Interviewer: What is the target, and what do we start from?

Designer: It is a DUF2262 domain-containing protein from Ereboglobus, possibly one domain of a longer chain. The binder is a 92-residue minibinder.

Target sequence: MPNIELTFDNVPVRIMDGPYLKDGKPSVTAVKHYKSLVKRLPELRAFAAKELCSLYNDTWLDESIGTVDEKRFAHMLTNPSIHLFDEVGASVVYFDDAGLFAGHSIEVSVEDGTPTSADIIG

Starting binder sequence: SRERYRIRRAIEKIFIKLETKFLKALREEFKANGLPFPSPSEILALASSGVDPPPSGLSPPDVSVIRRIFDKDFSEYKEARDELERLEEAFQ

Interviewer: Where does the binder sit?

Designer: Mostly along its helix 1, with help from the start of helix 2. At one end, binder R2 and Y5 meet target F85, and R2 also pairs with target E87 and E111. In the middle, R9 forms a salt bridge with target E107, and I16 rests on target H104 and I120. At the other end, E19, L23 and L44 surround target W60, while R27 holds the target backbone at T59 and L61.

Interviewer: How is any of this known?

Designer: Structures and outcomes alike are computed, not measured: every effect I report rests on an interface score from a structure prediction model. Whether any design really binds is unknown.

Interviewer: The first variant carries S1T, K13Y and P40E. What do the old residues do?

Designer: S1 grazes target M16 and D86, K13 lies against target D119, and P40 covers target L61 and D62. Computed binding goes down sharply, so the template stays. The model can't place the new side chains reliably. E40 probably suits the spot poorly, since its negative charge would sit near target D62.

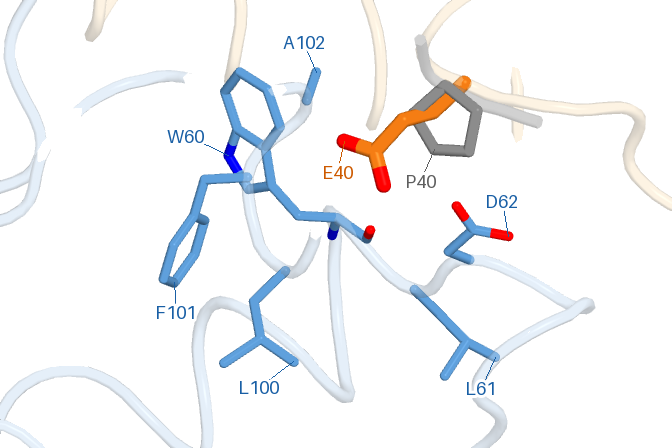
P40E in close-up, with the old side chain gray, the new one orange and target residues including W60, L61 and D62 blue. Only one of the repeated predictions is pictured each time, with dashes for its possible hydrogen bonds; some don't hold up in repeat predictions, and the text doesn't count them.

Interviewer: Next, K24H, R27L and P40L, on the same template.

Designer: K24 rests on target T59, R27 hydrogen-bonds to the backbone of target T59 and L61, and P40 covers L61 and D62. Together the mutations are predicted to weaken binding by a wide margin, and none is kept. H24 and L27 only skim the target helix, L40 just reaches target A102, and binder S39, S41 and L44 lose their contacts too. One likely factor is that leucine's side chain cannot hydrogen-bond as R27 does.

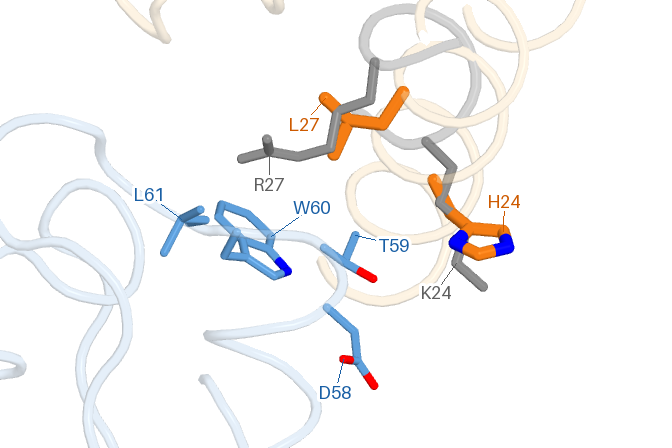
K24H and R27L beside target D58, T59, W60 and L61.

Interviewer: Then R9H, E12R and L44G.

Designer: R9 bridges to target E107 and touches I121, E12 skims target I121 and G122, and L44 sits against target W60. Predicted affinity is lower, though the drop is not among the large ones, and the template stands. H9 keeps a hydrogen bond to E107 but not the salt bridge, R12 only grazes G122, and G44 touches nothing. Glycine has no side chain to offer W60, which may contribute.

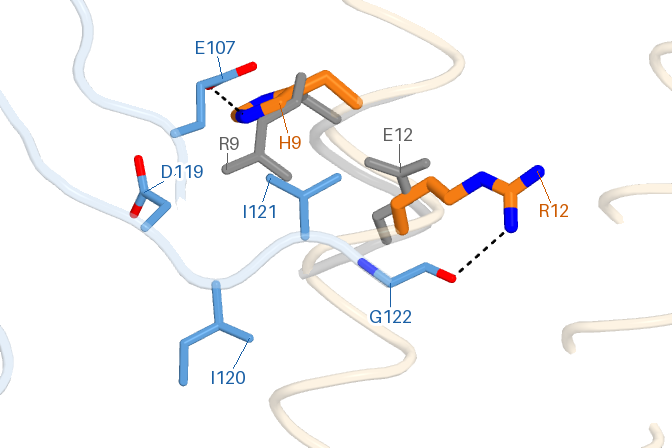
R9H and E12R near target E107, D119, I120, I121 and G122.

Interviewer: What about A10P, L44A and F91N?

Designer: Only L44 has a firm target contact, with W60. Computed binding falls a long way, and the template is unchanged. A44 no longer reaches W60, and R9 loses its touch on target I121. Proline tends to disrupt helices, so A10P may disturb helix 1, but the variant can't separate that from the loss at L44.

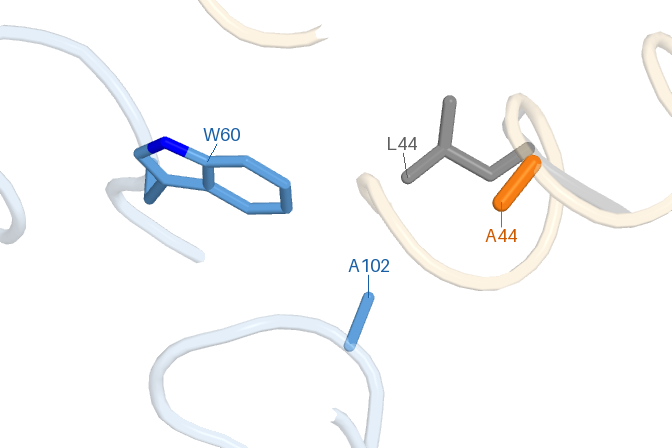
L44A, with target W60 and A102.

Interviewer: Now R9M, E19S and L44K.

Designer: R9 pairs with target E107, E19 lies on target W60 and hydrogen-bonds to H104, and L44 covers W60. The trio is predicted to weaken binding greatly, so it is dropped. M9 merely brushes E107, S19 keeps W60 but loses H104, and K44 turns to the backbone of target A102. An uncharged methionine cannot answer E107's negative charge, which is one plausible cost.

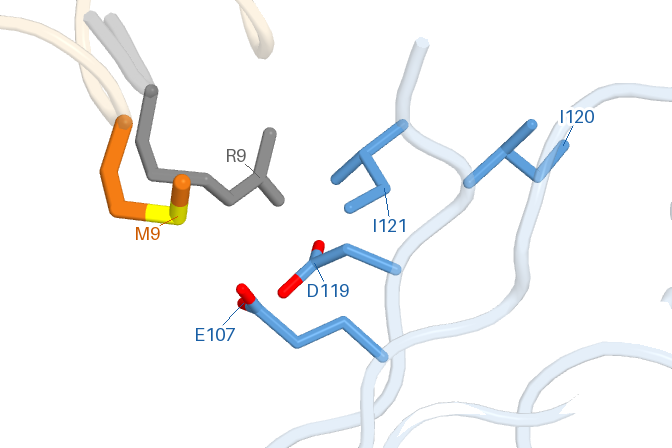
R9M, with target E107, D119, I120 and I121.

Interviewer: R9D, E12V and R27F?

Designer: Here the old side chains are R9 on target E107 and I121, E12 at the edge of I121 and G122, and R27 on T59 and L61. Predicted affinity is much lower, and the template holds. No new contact can be read with confidence. D9 would set negative charge against negative E107, a likely penalty.

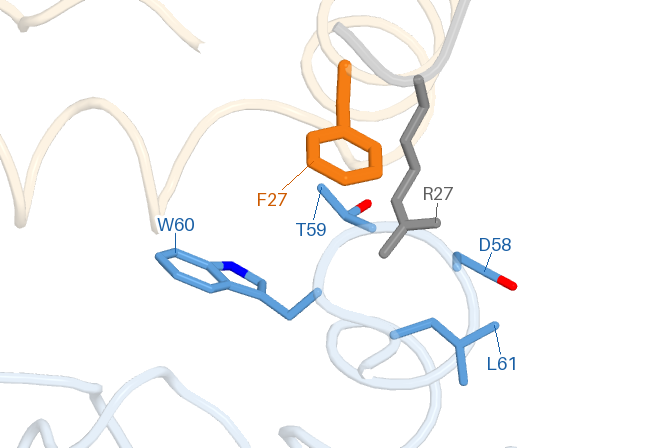
R27F, with target D58, T59, W60 and L61.

Interviewer: E12V returns, now with R27H and P40M.

Designer: E12 skims target I121 and G122, R27 holds the T59 and L61 backbone, and P40 covers L61 and D62. Again computed binding goes down steeply; nothing carries over. V12 does settle on I121 and G122, and M40 moves onto W60. H27 still bonds to the T59 backbone but not to L61, perhaps because histidine is shorter than arginine.

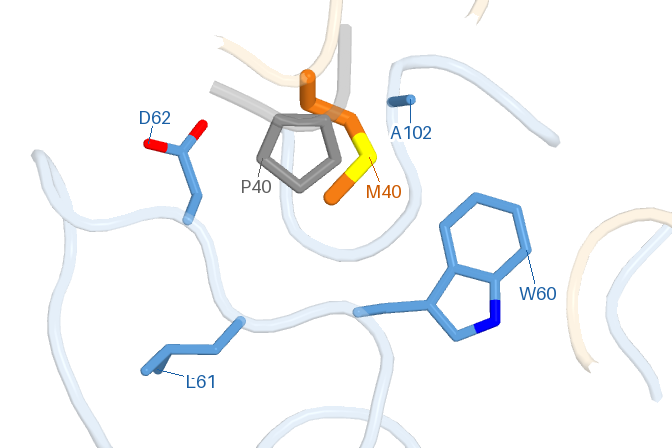
P40M, with target W60, L61, D62 and A102.

Interviewer: F15Y, S39F and P40S?

Designer: F15 faces away from the target, S39 hydrogen-bonds to target D62, and P40 covers L61 and D62. This variant is predicted to weaken binding severely, leaving the template as it was. F39 leans on D62 without the hydrogen bond, S40 makes no lasting contact, and K24 comes off T59. A greasy phenylalanine is probably a poor partner for charged D62.

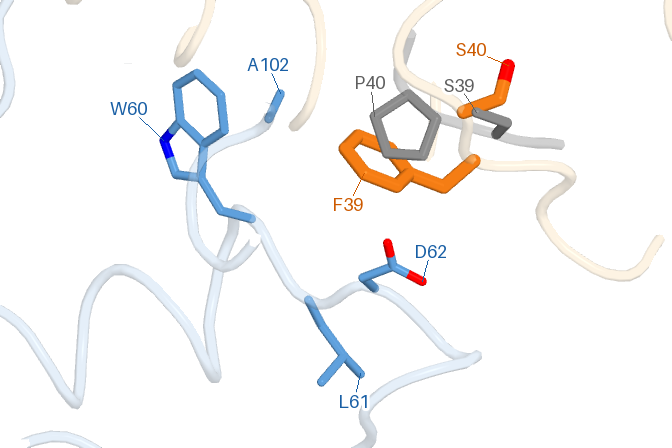
S39F and P40S, the old binder laid onto the new pose, near target W60, L61, D62 and A102.

Interviewer: R2Y, K13R and A80V?

Designer: R2 touches target F85 and pairs with E87 and E111, K13 lies against D119, and A80 is away from the interface. Predicted affinity is higher, so all three mutations join the template. Y2 lies on target F85, E87 and A90, and its backbone hydrogen-bonds to D86. R13 forms a salt bridge with D119, Y5 reaches V92, and R9 gains a hydrogen bond to S109 while leaving I121. Tyrosine's aromatic ring may suit F85, but the gain belongs to the set.

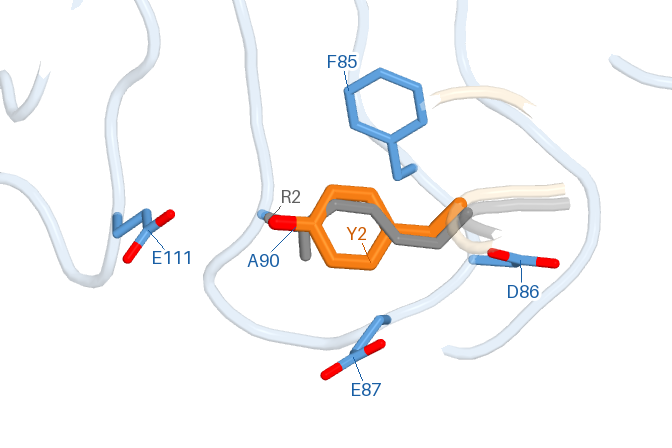
R2Y, with target F85, D86, E87, A90 and E111.

Interviewer: On that new template, R9P, I16R and F37Y.

Designer: R9 now hydrogen-bonds to target S109, I16 rests on H104 and I120, and F37 skims E63. Computed binding drops heavily, and the template remains. The whole pose shifts. R16 actually gains contacts, including hydrogen bonds to H104 and the G122 backbone, but P9 only grazes E107 and I121, and Y2 and Y5 lose some of theirs. Proline within helix 1 is a likely culprit.

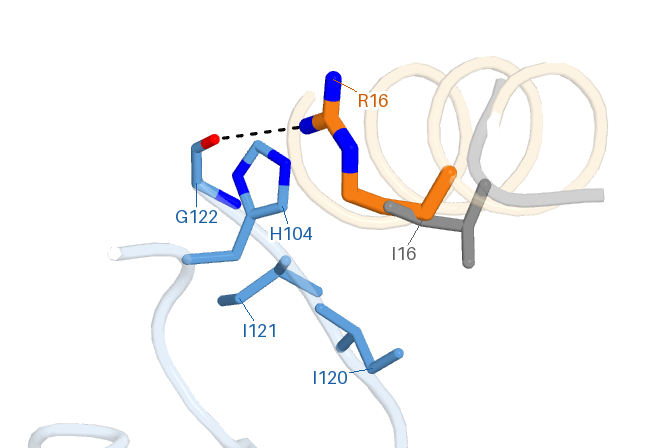
I16R, with target H104, I120, I121 and G122.

Interviewer: I16M, R27T and L44T?

Designer: I16 rests on target H104 and I120, R27 bonds to the T59 and L61 backbone, and L44 covers W60. The combination is predicted to weaken binding by a large amount and is set aside. The model gives no trustworthy placement for the new residues. Threonine is much shorter than arginine, so T27 may not span the same gap.

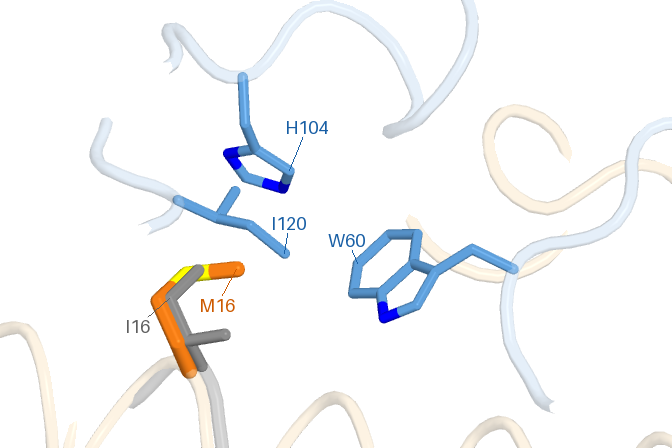
I16M, with target W60, H104 and I120.

Interviewer: Y5M, E12W and R13Y?

Designer: Y5 touches target F85, V92 and E107, with a hydrogen bond to E107; E12 lies on I121; R13 bridges to D119. Computed binding goes up, and the template takes on all three. M5 keeps F85 and V92, W12 spreads over H104, I121 and G122, and Y13 touches nothing steadily. R8 now meets I121 and R9 meets D119. Tryptophan's large nonpolar surface plausibly suits I121, though no variant isolates it.

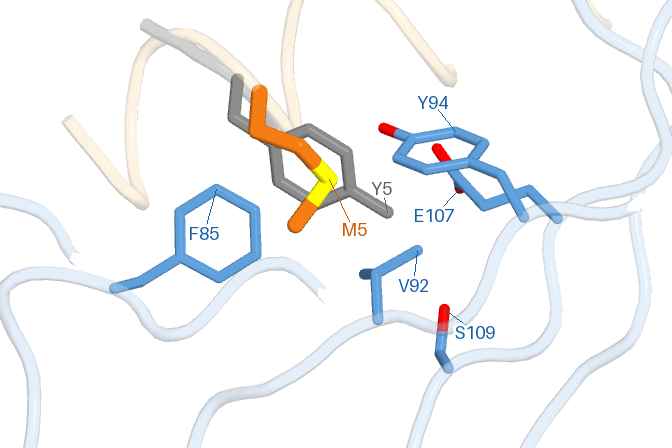
Y5M, with target F85, V92, Y94, E107 and S109.

Interviewer: I14E, P54T and S64A are all away from the target, aren't they?

Designer: Yes, none of the old residues touches it. Even so, predicted affinity is higher, and these mutations enter the template. The new residues don't touch the target either, and R9 loses its salt bridge with E107. The contacts don't explain the gain.

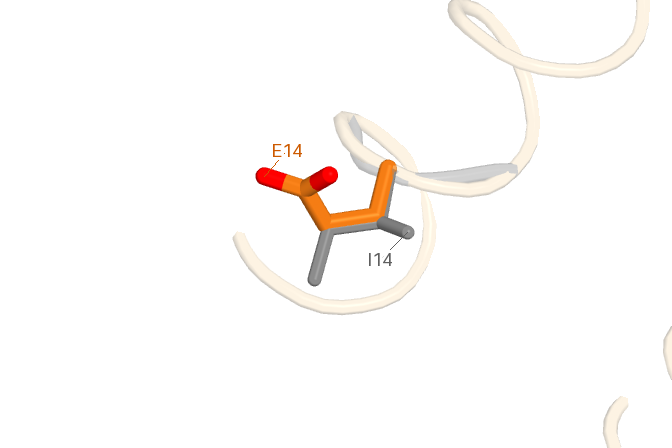
I14E, with no target residue close enough to be drawn.

Interviewer: R9K, W12V and E76K?

Designer: R9 hydrogen-bonds to target S109 and lies on D119, W12 covers I121 and G122, and E76 is remote. Predicted affinity is far lower, so the template stays. K9 keeps both partners and adds salt bridges to E107 and D119, so its contacts don't account for the fall. V12 keeps I121 but loses G122; its smaller surface may matter.

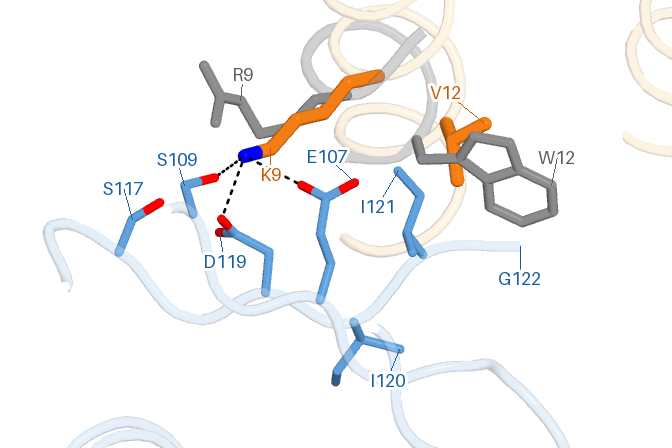
R9K and W12V, with target E107, S109, D119, I121 and G122 among those drawn.

Interviewer: Y13R, K17A and P36K?

Designer: None of the three old residues has a steady target contact. Computed binding is about the same, and the template is kept. R13 regains its salt bridge with D119, while S39 loses its hydrogen bond to D62. Those changes may offset each other, but the variant can't show it.

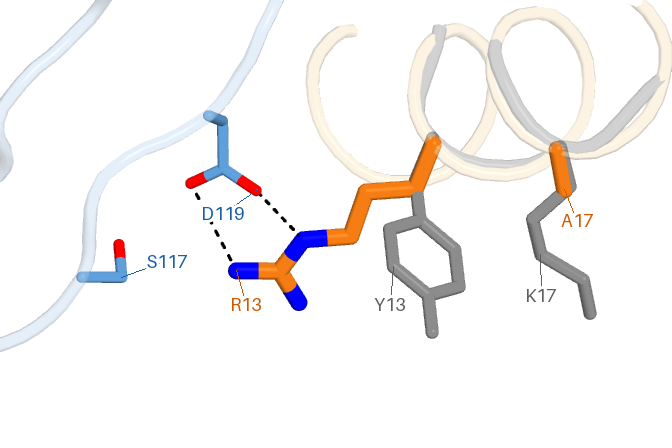
Y13R and K17A, with target S117 and D119.

Interviewer: And Y2F, R9N and T20M?

Designer: Y2 lies on target F85, E87 and A90 and hydrogen-bonds to E111; R9 bonds to S109 and lies on D119; T20 touches T59 and bonds to W60. The set is predicted to weaken binding strongly, and the template stands. F2 keeps its neighbors but not the E111 bond, as expected without tyrosine's hydroxyl. N9 bonds to E107 instead, M20 adds L55, and R27 comes off T59.

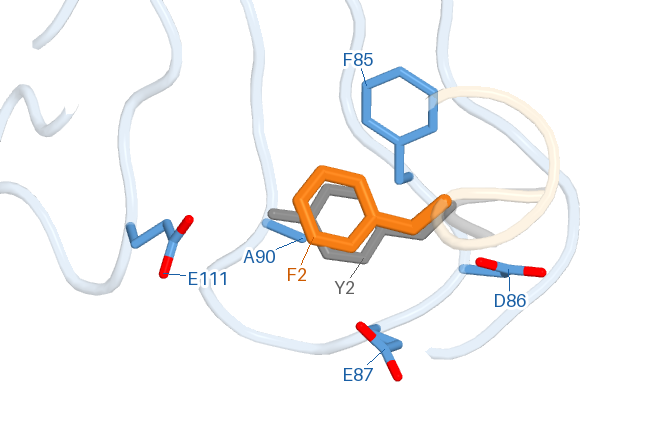
Y2F, with target F85, D86, E87, A90 and E111.

Interviewer: So which design is best overall?

Designer: The template completed by I14E, P54T and S64A. It also carries R2Y, Y5M, E12W, K13Y and A80V, and its computed binding is far above the start's.

Final binder sequence: SYERMRIRRAIWYEFIKLETKFLKALREEFKANGLPFPSPSEILALASSGVDPTPSGLSPPDVAVIRRIFDKDFSEYKEVRDELERLEEAFQ

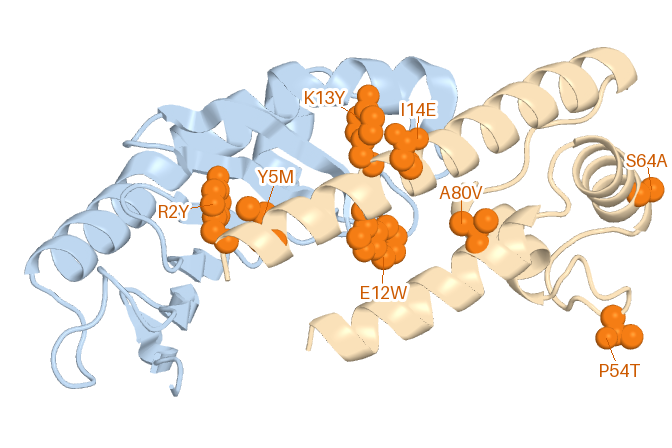
The whole final complex, target pale blue and binder pale orange, with side chains that differ from the start as orange spheres.

Interviewer: What does this target want from a binder?

Designer: The predictions favor a helix 1 that changes character along its length. Near target F85, they favor tyrosine at position 2 and a nonpolar M5. At position 9, keep arginine: H, M, D, P, K and N all come with losses, though never alone. At 12, a broad tryptophan looks better than valine beside target I121. At 16, keep isoleucine against H104 and I120.

Around target W60, keep E19, T20, L23 and L44; the smaller or polar replacements tried at 44 all sit in weaker variants. Keep R27 for the T59 and L61 backbone, and S39 and P40 beside L61 and D62. Position 13 seems tolerant, since tyrosine and arginine score alike in their latest comparison.

Avoid proline inside helix 1, and negative charge facing target E107 or D62. Hold all this loosely: the mutations come in groups, so single effects remain inferences, and extra contacts alone don't guarantee stronger predicted binding.